Scientist: The target is an aminotransferase from Bacteroidota: MKIISSSGKGNFKLIKNDDEVCELVYTNWFLEKAKAVLNGNNIEIKPKNIWTSKVDIFKNKSQIGDITFNLKGHMVIRLEKENGKEFNYLLKNKAKWKLRFEVFNESEAHQFSLNSVNKWTKLNYDYDVEMADYNSEFEIEELLIYCGYAANLYLAIISAV

The starting binder is: LKEIILAILKAIQQILYEILQKLHKEEEEEDDDDEDDETKIIRYSVRSSYHAVKFLIFVVENQ

Predicted starting complex, target first:
Amino acid sequence: MKIISSSGKGNFKLIKNDDEVCELVYTNWFLEKAKAVLNGNNIEIKPKNIWTSKVDIFKNKSQIGDITFNLKGHMVIRLEKENGKEFNYLLKNKAKWKLRFEVFNESEAHQFSLNSVNKWTKLNYDYDVEMADYNSEFEIEELLIYCGYAANLYLAIISAV
Amino acid sequence: LKEIILAILKAIQQILYEILQKLHKEEEEEDDDDEDDETKIIRYSVRSSYHAVKFLIFVVENQ
């Protein structure tokens, strides 16, 4: 699977076997508001308010989770299933020679990685998705939407400070 | 002192938010390819400041 940047303003497509599965589109790039349609579900991702760093995730207009960051600089993706059970994923910057993010579950088990295929000098990145021991309750396509958004947000934050 | 600093940061953030809303409205009326370099620098700088202030609020709240 791949994440392919589709604009200069953060939009990206999920590509599986050369086919587009989904696109995340920013309705307001300045204020980090975005939407996607995945398997007939309407996903909306937007900050809770202008002062907090918390970003709310909506699926079919119902809030199902959020994205935050911690003092260690990790992005935390919290998701709920319909039964109320919560799942947390950490997105960590593991850049060496190239931009790289690694995604872990609550047990700190490595689920997958986003490996950039573009140089740092581009405004937006393409990623190759490298699977690890994936055992999530969520489909990989859904997590990739949230992690792609989280990666964009992380890069915006770190470039600002 | 913390409460005063937070109030100042939140007021600045409100100003930056309003500027970004106006920039978004202008961008909806324009093609990105038609923007000059000065306009792009201004837009990116305001967006960067917005994120920086949000980060500062987070840091101050966690002290």

All structures and binding changes here are computed predictions, not observations.

I can only afford mutants that improve predicted binding. Does H24R qualify? In the binder's first helix, H24 hydrogen-bonds to the backbone of target T27 and touches N28 and F30.

Colleague: It doesn't; predicted binding goes down, and the starting design remains the incumbent. No reliable bound arrangement emerges. A long, flexible arginine may fit poorly where the compact ring sits.

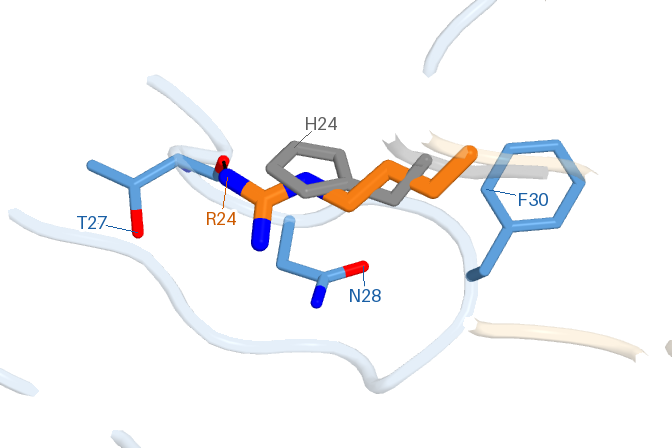
H24R beside target T27, N28 and F30, with the old side chain gray, the new one orange and target residues blue. The close-ups each come from a single predicted structure, whose polar contacts are dashed; the text follows the consensus of the predictions, so the two can differ.

Scientist: Is K10R with D32E bad news? Binder K10, in the first helix, lies against target W51 and shares a backbone hydrogen bond with it. Binder D32, in a loop, has no lasting contact.

Colleague: Yes, modelled binding weakens, and the mutant's placement is uncertain. I suspect K10R because it is at the interface, but the replacements aren't tested separately.

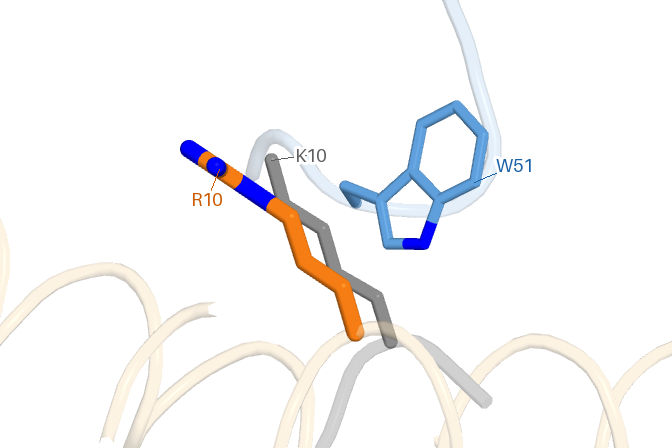
K10R beside target W51.

Scientist: Assess whether R43N with Y50I is likely to gain or lose affinity. In the binder's second helix, R43 touches target F30 and Y50 touches target L31.

Colleague: It is predicted to lose affinity, with no dependable structure. Both new side chains are shorter and may leave that hydrophobic target loop less covered.

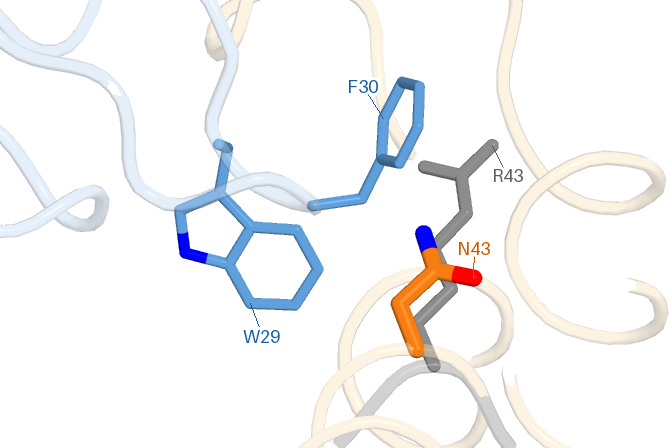
R43N near target W29 and F30.

Scientist: Does K10M with Y17L earn a place in my budget? Binder K10 meets target W51, while Y17, along the same helix, rests on target L31 and I50.

Colleague: No, predicted binding falls sharply, and the new contacts are unclear. Leucine may be too small to bridge the target loops as tyrosine does, though K10M could contribute.

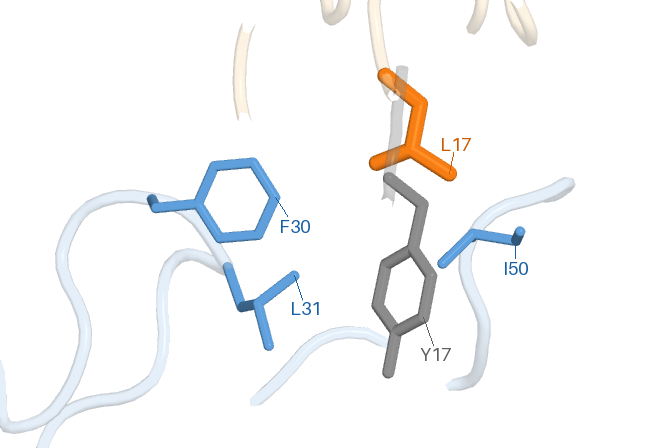
Y17L near target F30, L31 and I50.

Scientist: Would L20F with H24R be bad news? Binder L20 sits against target F30 and L31, a turn from H24 and its bond to target T27.

Colleague: Yes, computed binding is far weaker, with no trustworthy placement. The loss exceeds that of H24R alone, suggesting that phenylalanine adds crowding.

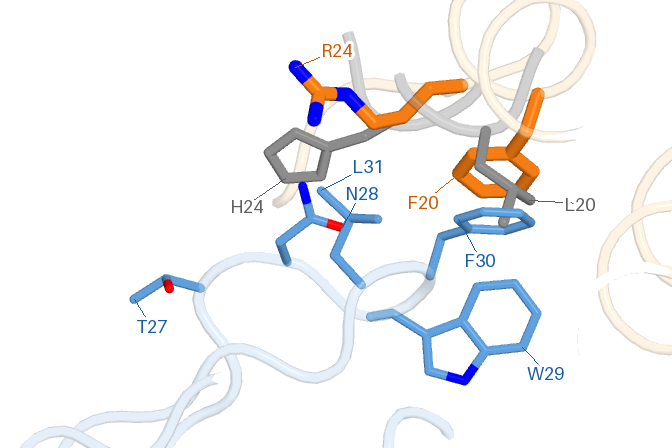
L20F and H24R beside target T27, N28, W29, F30 and L31.

Scientist: Should I expect K25E to gain or lose affinity? Binder K25 is in the first helix and has no persistent target partner.

Colleague: Likely neither; predicted affinity holds, and the incumbent stays. The glutamate finds no partner either, which may be why the charge reversal is tolerated. Elsewhere, binder K54 loses its hydrogen bond to the backbone of target T52.

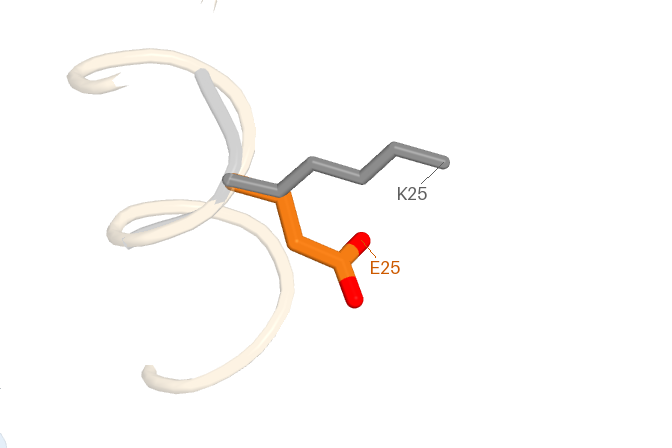
K25E, with no target residue close enough to draw.

Scientist: Is K10Q with K40R worth paying for? Binder K10 contacts target W51, while K40, in the second helix, has no stable contact.

Colleague: It isn't; modelled binding goes down. Q10 keeps the backbone bond and contact with target W51, and R40 stays unengaged. Binder K54 loses its bond to target T52, but that also happens harmlessly with K25E, so the contacts don't explain the decline.

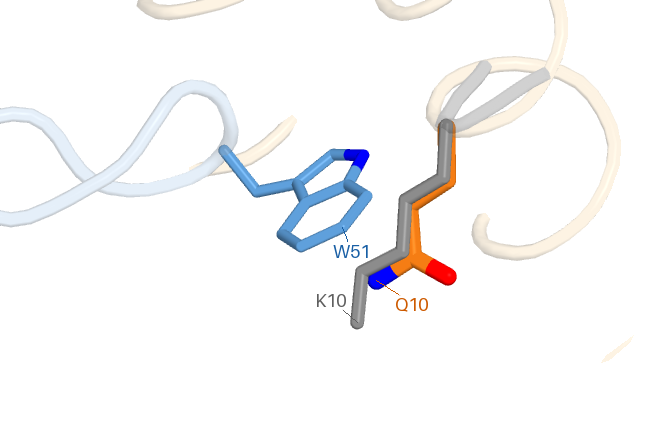
K10Q beside target W51.

Scientist: Does S48M with I57W spell trouble? In the binder's second helix, S48 grazes target S159 and A160, and I57 leans on target W51.

Colleague: Yes, predicted binding drops steeply, and the complex is too uncertain to read. Both replacements add bulk, so either might prevent the helix from seating.

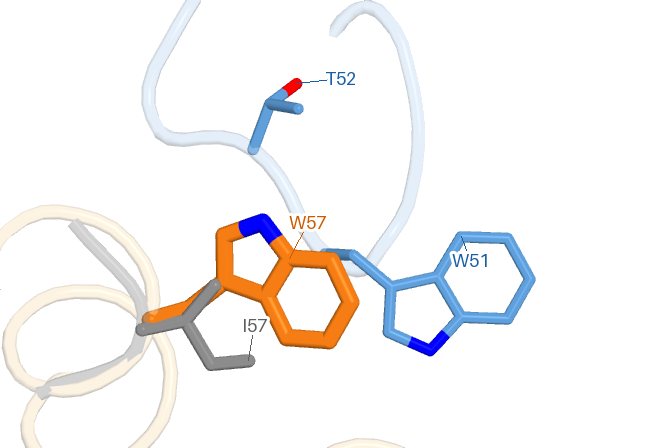
I57W near target W51 and T52.

Scientist: Assess H51L for me. Binder H51, in the second helix, hydrogen-bonds to target E32 and touches both it and A156.

Colleague: It is predicted to gain affinity and becomes the incumbent. L51 gives up the hydrogen bond but stays against target A156, and binder S48 now settles onto target A160. Leucine probably suits the nonpolar face of this target helix well enough to outweigh the lost bond.

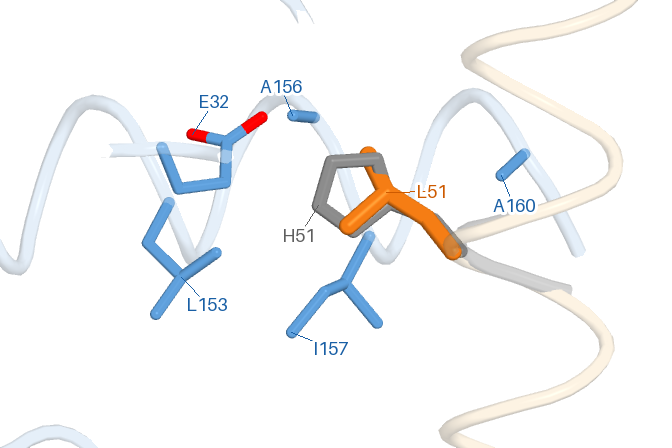
H51L among target E32, L153, A156, I157 and A160.

Scientist: With H51L carried forward, does adding L23F and F55Y qualify for my budget? Binder L23, in the first helix, touches target F30. Binder F55, in the second, touches target F69 and V161.

Colleague: It qualifies; predicted binding goes up, and both replacements join the incumbent. Each keeps its partners, while binder H24 loses contact with target F30. F23 may offer F30 a better aromatic surface, and Y55 adds a hydroxyl with no hydrogen bond to the target evident. Neither can be credited alone.

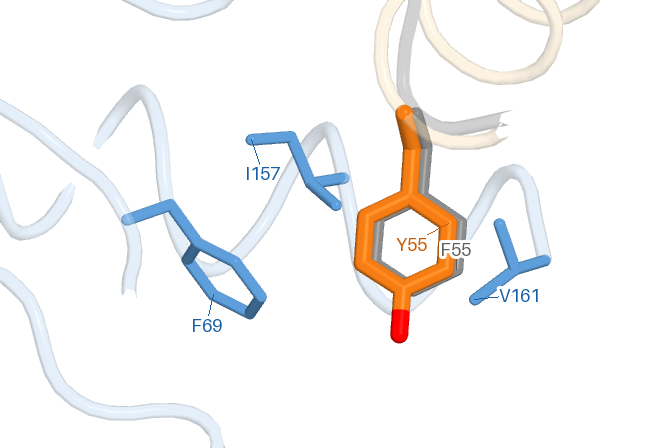
F55Y beside target F69, I157 and V161.

Scientist: On this incumbent, is H24R bad news? Binder H24 still bonds to the backbone of target T27 and touches N28.

Colleague: Yes, very bad news for predicted binding, and no convincing complex forms. Arginine loses in both backgrounds, which suggests its length or charge is unsuitable here.

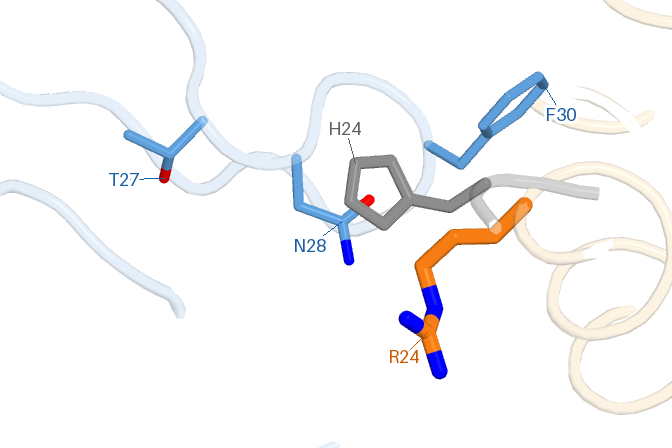
H24R near target T27, N28 and F30.

Scientist: Which way is R47I expected to move affinity? Binder R47, in the second helix, forms a salt bridge with target E32, hydrogen-bonds to the W29 backbone and lies along W29 and F30.

Colleague: Toward a large predicted loss. I47 touches target W29, F30 and L31 but cannot make the polar links. The binder shifts: its L20, F23 and H24 reach target W29, while its Q13 and Q14 stop resting on target I50 and its Y17 leaves target L31. Arginine's polar links probably hold the interface in register.

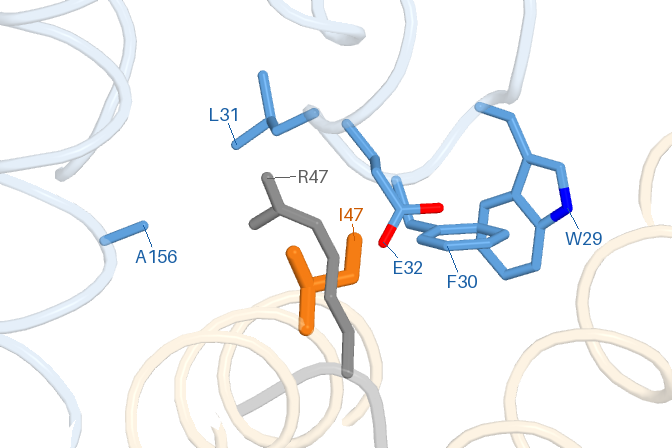
R47I among target W29, F30, L31, E32 and A156.

Scientist: Should I spend on Q14L with H24Q? In the binder's first helix, Q14 touches target I50, and H24 engages target T27 and N28.

Colleague: No, computed binding declines. L14 still meets target I50, and Q24 preserves both the bond to the T27 backbone and the N28 contact. The contacts offer no explanation, and either replacement could be responsible.

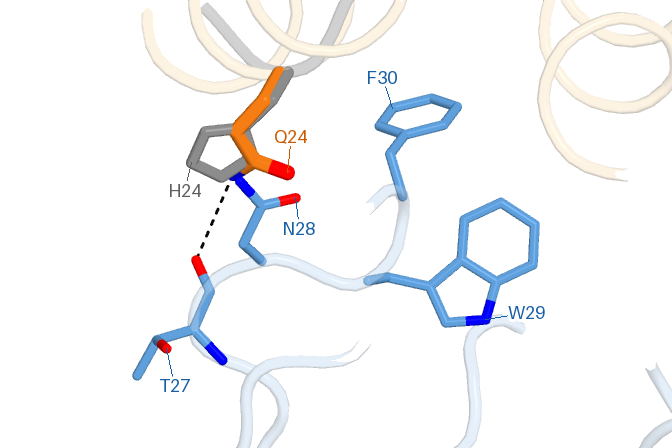
H24Q beside target T27, N28, W29 and F30.

Scientist: Is Y17W with R47D unwelcome news? Binder Y17 spans target L31 and I50, and R47 holds target W29, F30 and E32.

Colleague: Yes, modelled binding is much weaker, and the binder can't be placed reliably. Aspartate would put a negative charge near target E32, plausibly trading attraction for repulsion. The larger tryptophan may also interfere.

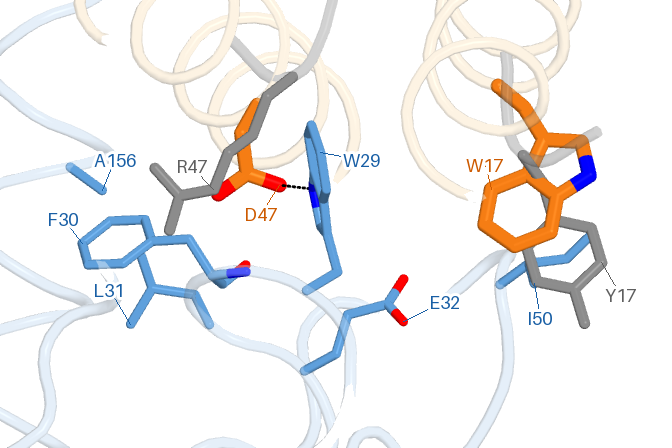
R47D and Y17W near target W29, F30, L31, E32, I50 and A156.

Scientist: Is K54W likely to gain or lose affinity? In the incumbent's second helix, K54 bonds to the backbone of target N49 and touches I50, T52 and S53.

Colleague: Likely neither; predicted affinity is about level, so K54 stays. The tryptophan reaches target P47, W51, T52, S53, V55 and L153, and bonds to the T52 backbone. Binder Y55 also picks up target I157, and binder F58 picks up target S53. Giving up lysine's interactions may offset the broader coverage.

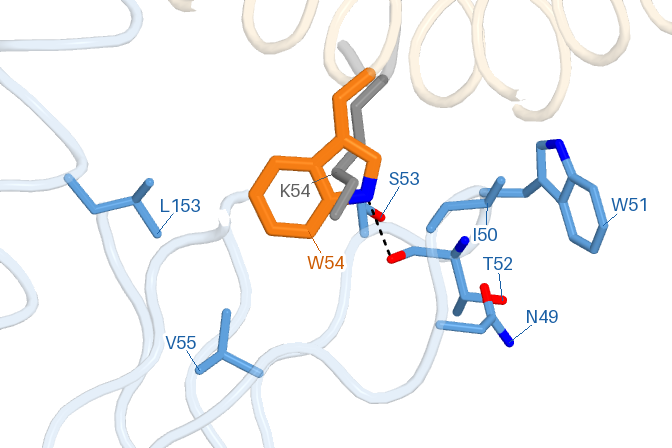
K54W among target N49, I50, W51, T52, S53, V55 and L153.

Scientist: Does Y55P with F58L merit funding? Binder Y55 rests on target F69 and V161, and F58, a turn later, covers target F69, N70 and L71.

Colleague: It doesn't; expected binding goes down. P55 only brushes target S53, and L58 retains just L71. Binder K54 gains a bond to target T52 but leaves S53, and binder K10 loses its backbone bond to target W51. Removing both rings probably uncovers target F69, and proline may distort the helix.

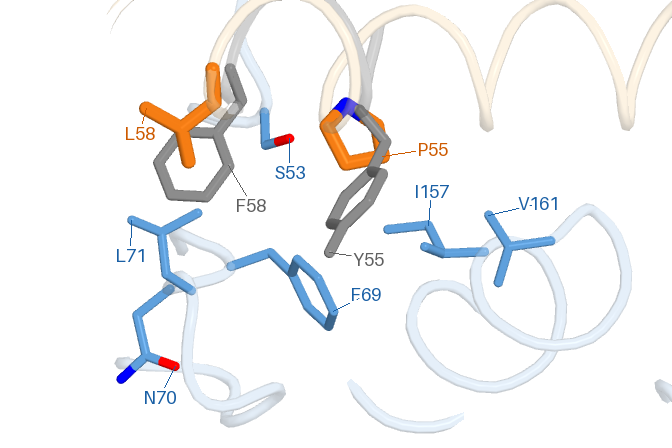
F58L and Y55P near target S53, F69, N70, L71, I157 and V161.

Scientist: Is Q13M with Y50F bad news? Binder Q13, in the first helix, bonds to the backbone of target I50 and touches I50 and W51. Binder Y50 now contacts target L31 and I50.

Colleague: Yes, predicted binding suffers badly. M13 keeps its neighbours without the hydrogen bond, and F50 only skims its partners. Binder K10 and H24 lose their bonds to the target and Q14 leaves target I50, although binder K54 gains a bond to target T52. The amide, the hydroxyl or both may help align the binder.

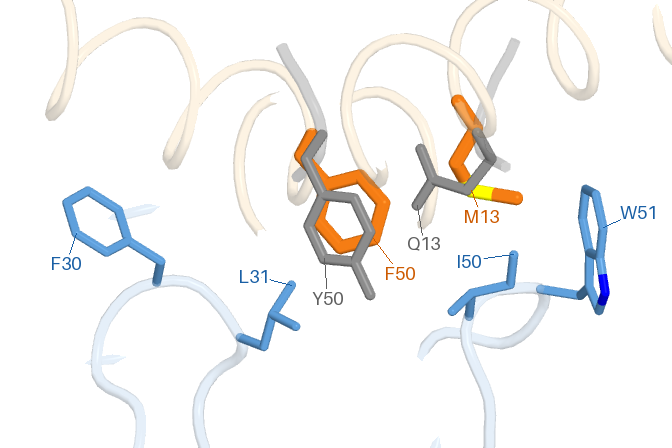
Q13M and Y50F beside target F30, L31, I50 and W51.

Scientist: How do you assess L20W? Binder L20 nestles against target F30 and L31.

Colleague: It is predicted to lose a great deal of affinity. W20 touches only F30. Binder V46 and Y50 gain contact with target F30, but F23 loses it, H24 leaves target T27 and N28, and binder R43 approaches the similarly charged target K9. As with L20F, a large ring seems to crowd a space suited to leucine.

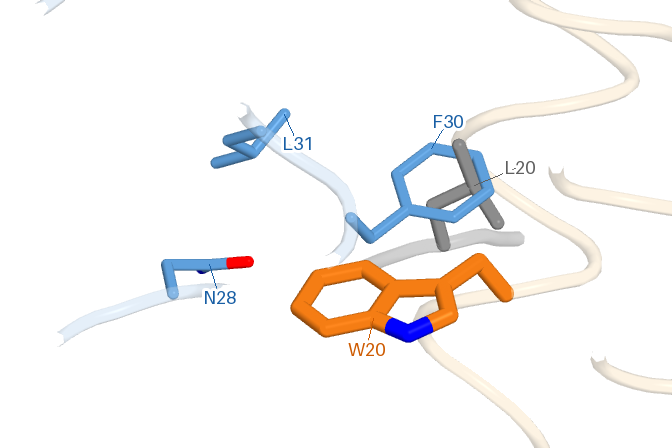
L20W near target N28, F30 and L31.

Scientist: Which design is best overall?

Colleague: The incumbent carrying L23F, H51L and F55Y. It is predicted to bind far better than the start, with a confidently modelled interface.

Its sequence is: LKEIILAILKAIQQILYEILQKFHKEEEEEDDDDEDDETKIIRYSVRSSYLAVKYLIFVVENQ

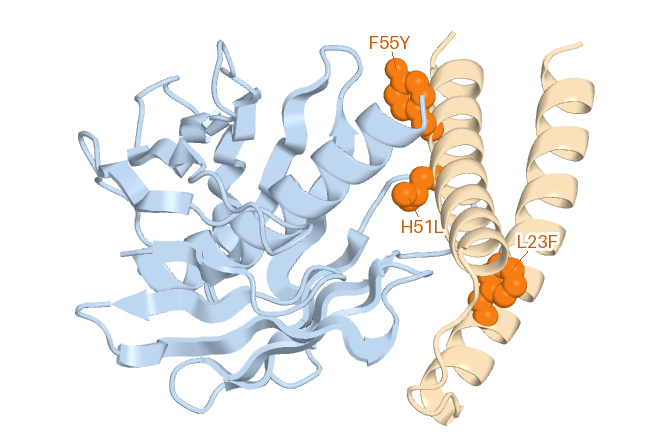
The final complex, with the target pale blue, the binder pale orange and the L23F, H51L and F55Y side chains as orange spheres.

Scientist: What does this target want from a binder?

Colleague: The predictions favor close-fitting hydrophobic cover for its loops, aligned by polar anchors. Around target F30 and L31, that means leucine at binder position 20, with aromatic rings at 17, 23 and 50. The best-supported anchor is binder R47, linking to target E32 and the W29 backbone. Binder H24 and Q13 bond to target backbone too, and K10 and I57 lie against target W51.

Against target A156, the predictions prefer leucine to histidine at binder position 51. Near target F69, they favor rings at binder positions 55 and 58, though the gain with Y55 is inseparable from F23.

They argue against arginine at binder position 24, a large ring at 20 and replacing R47. Paired replacements also caution, less directly, against changing K10, removing the polar groups at 13 and 50, enlarging 48 and 57, or putting proline at 55. Broader contact alone, as with tryptophan at 54, need not improve predicted binding.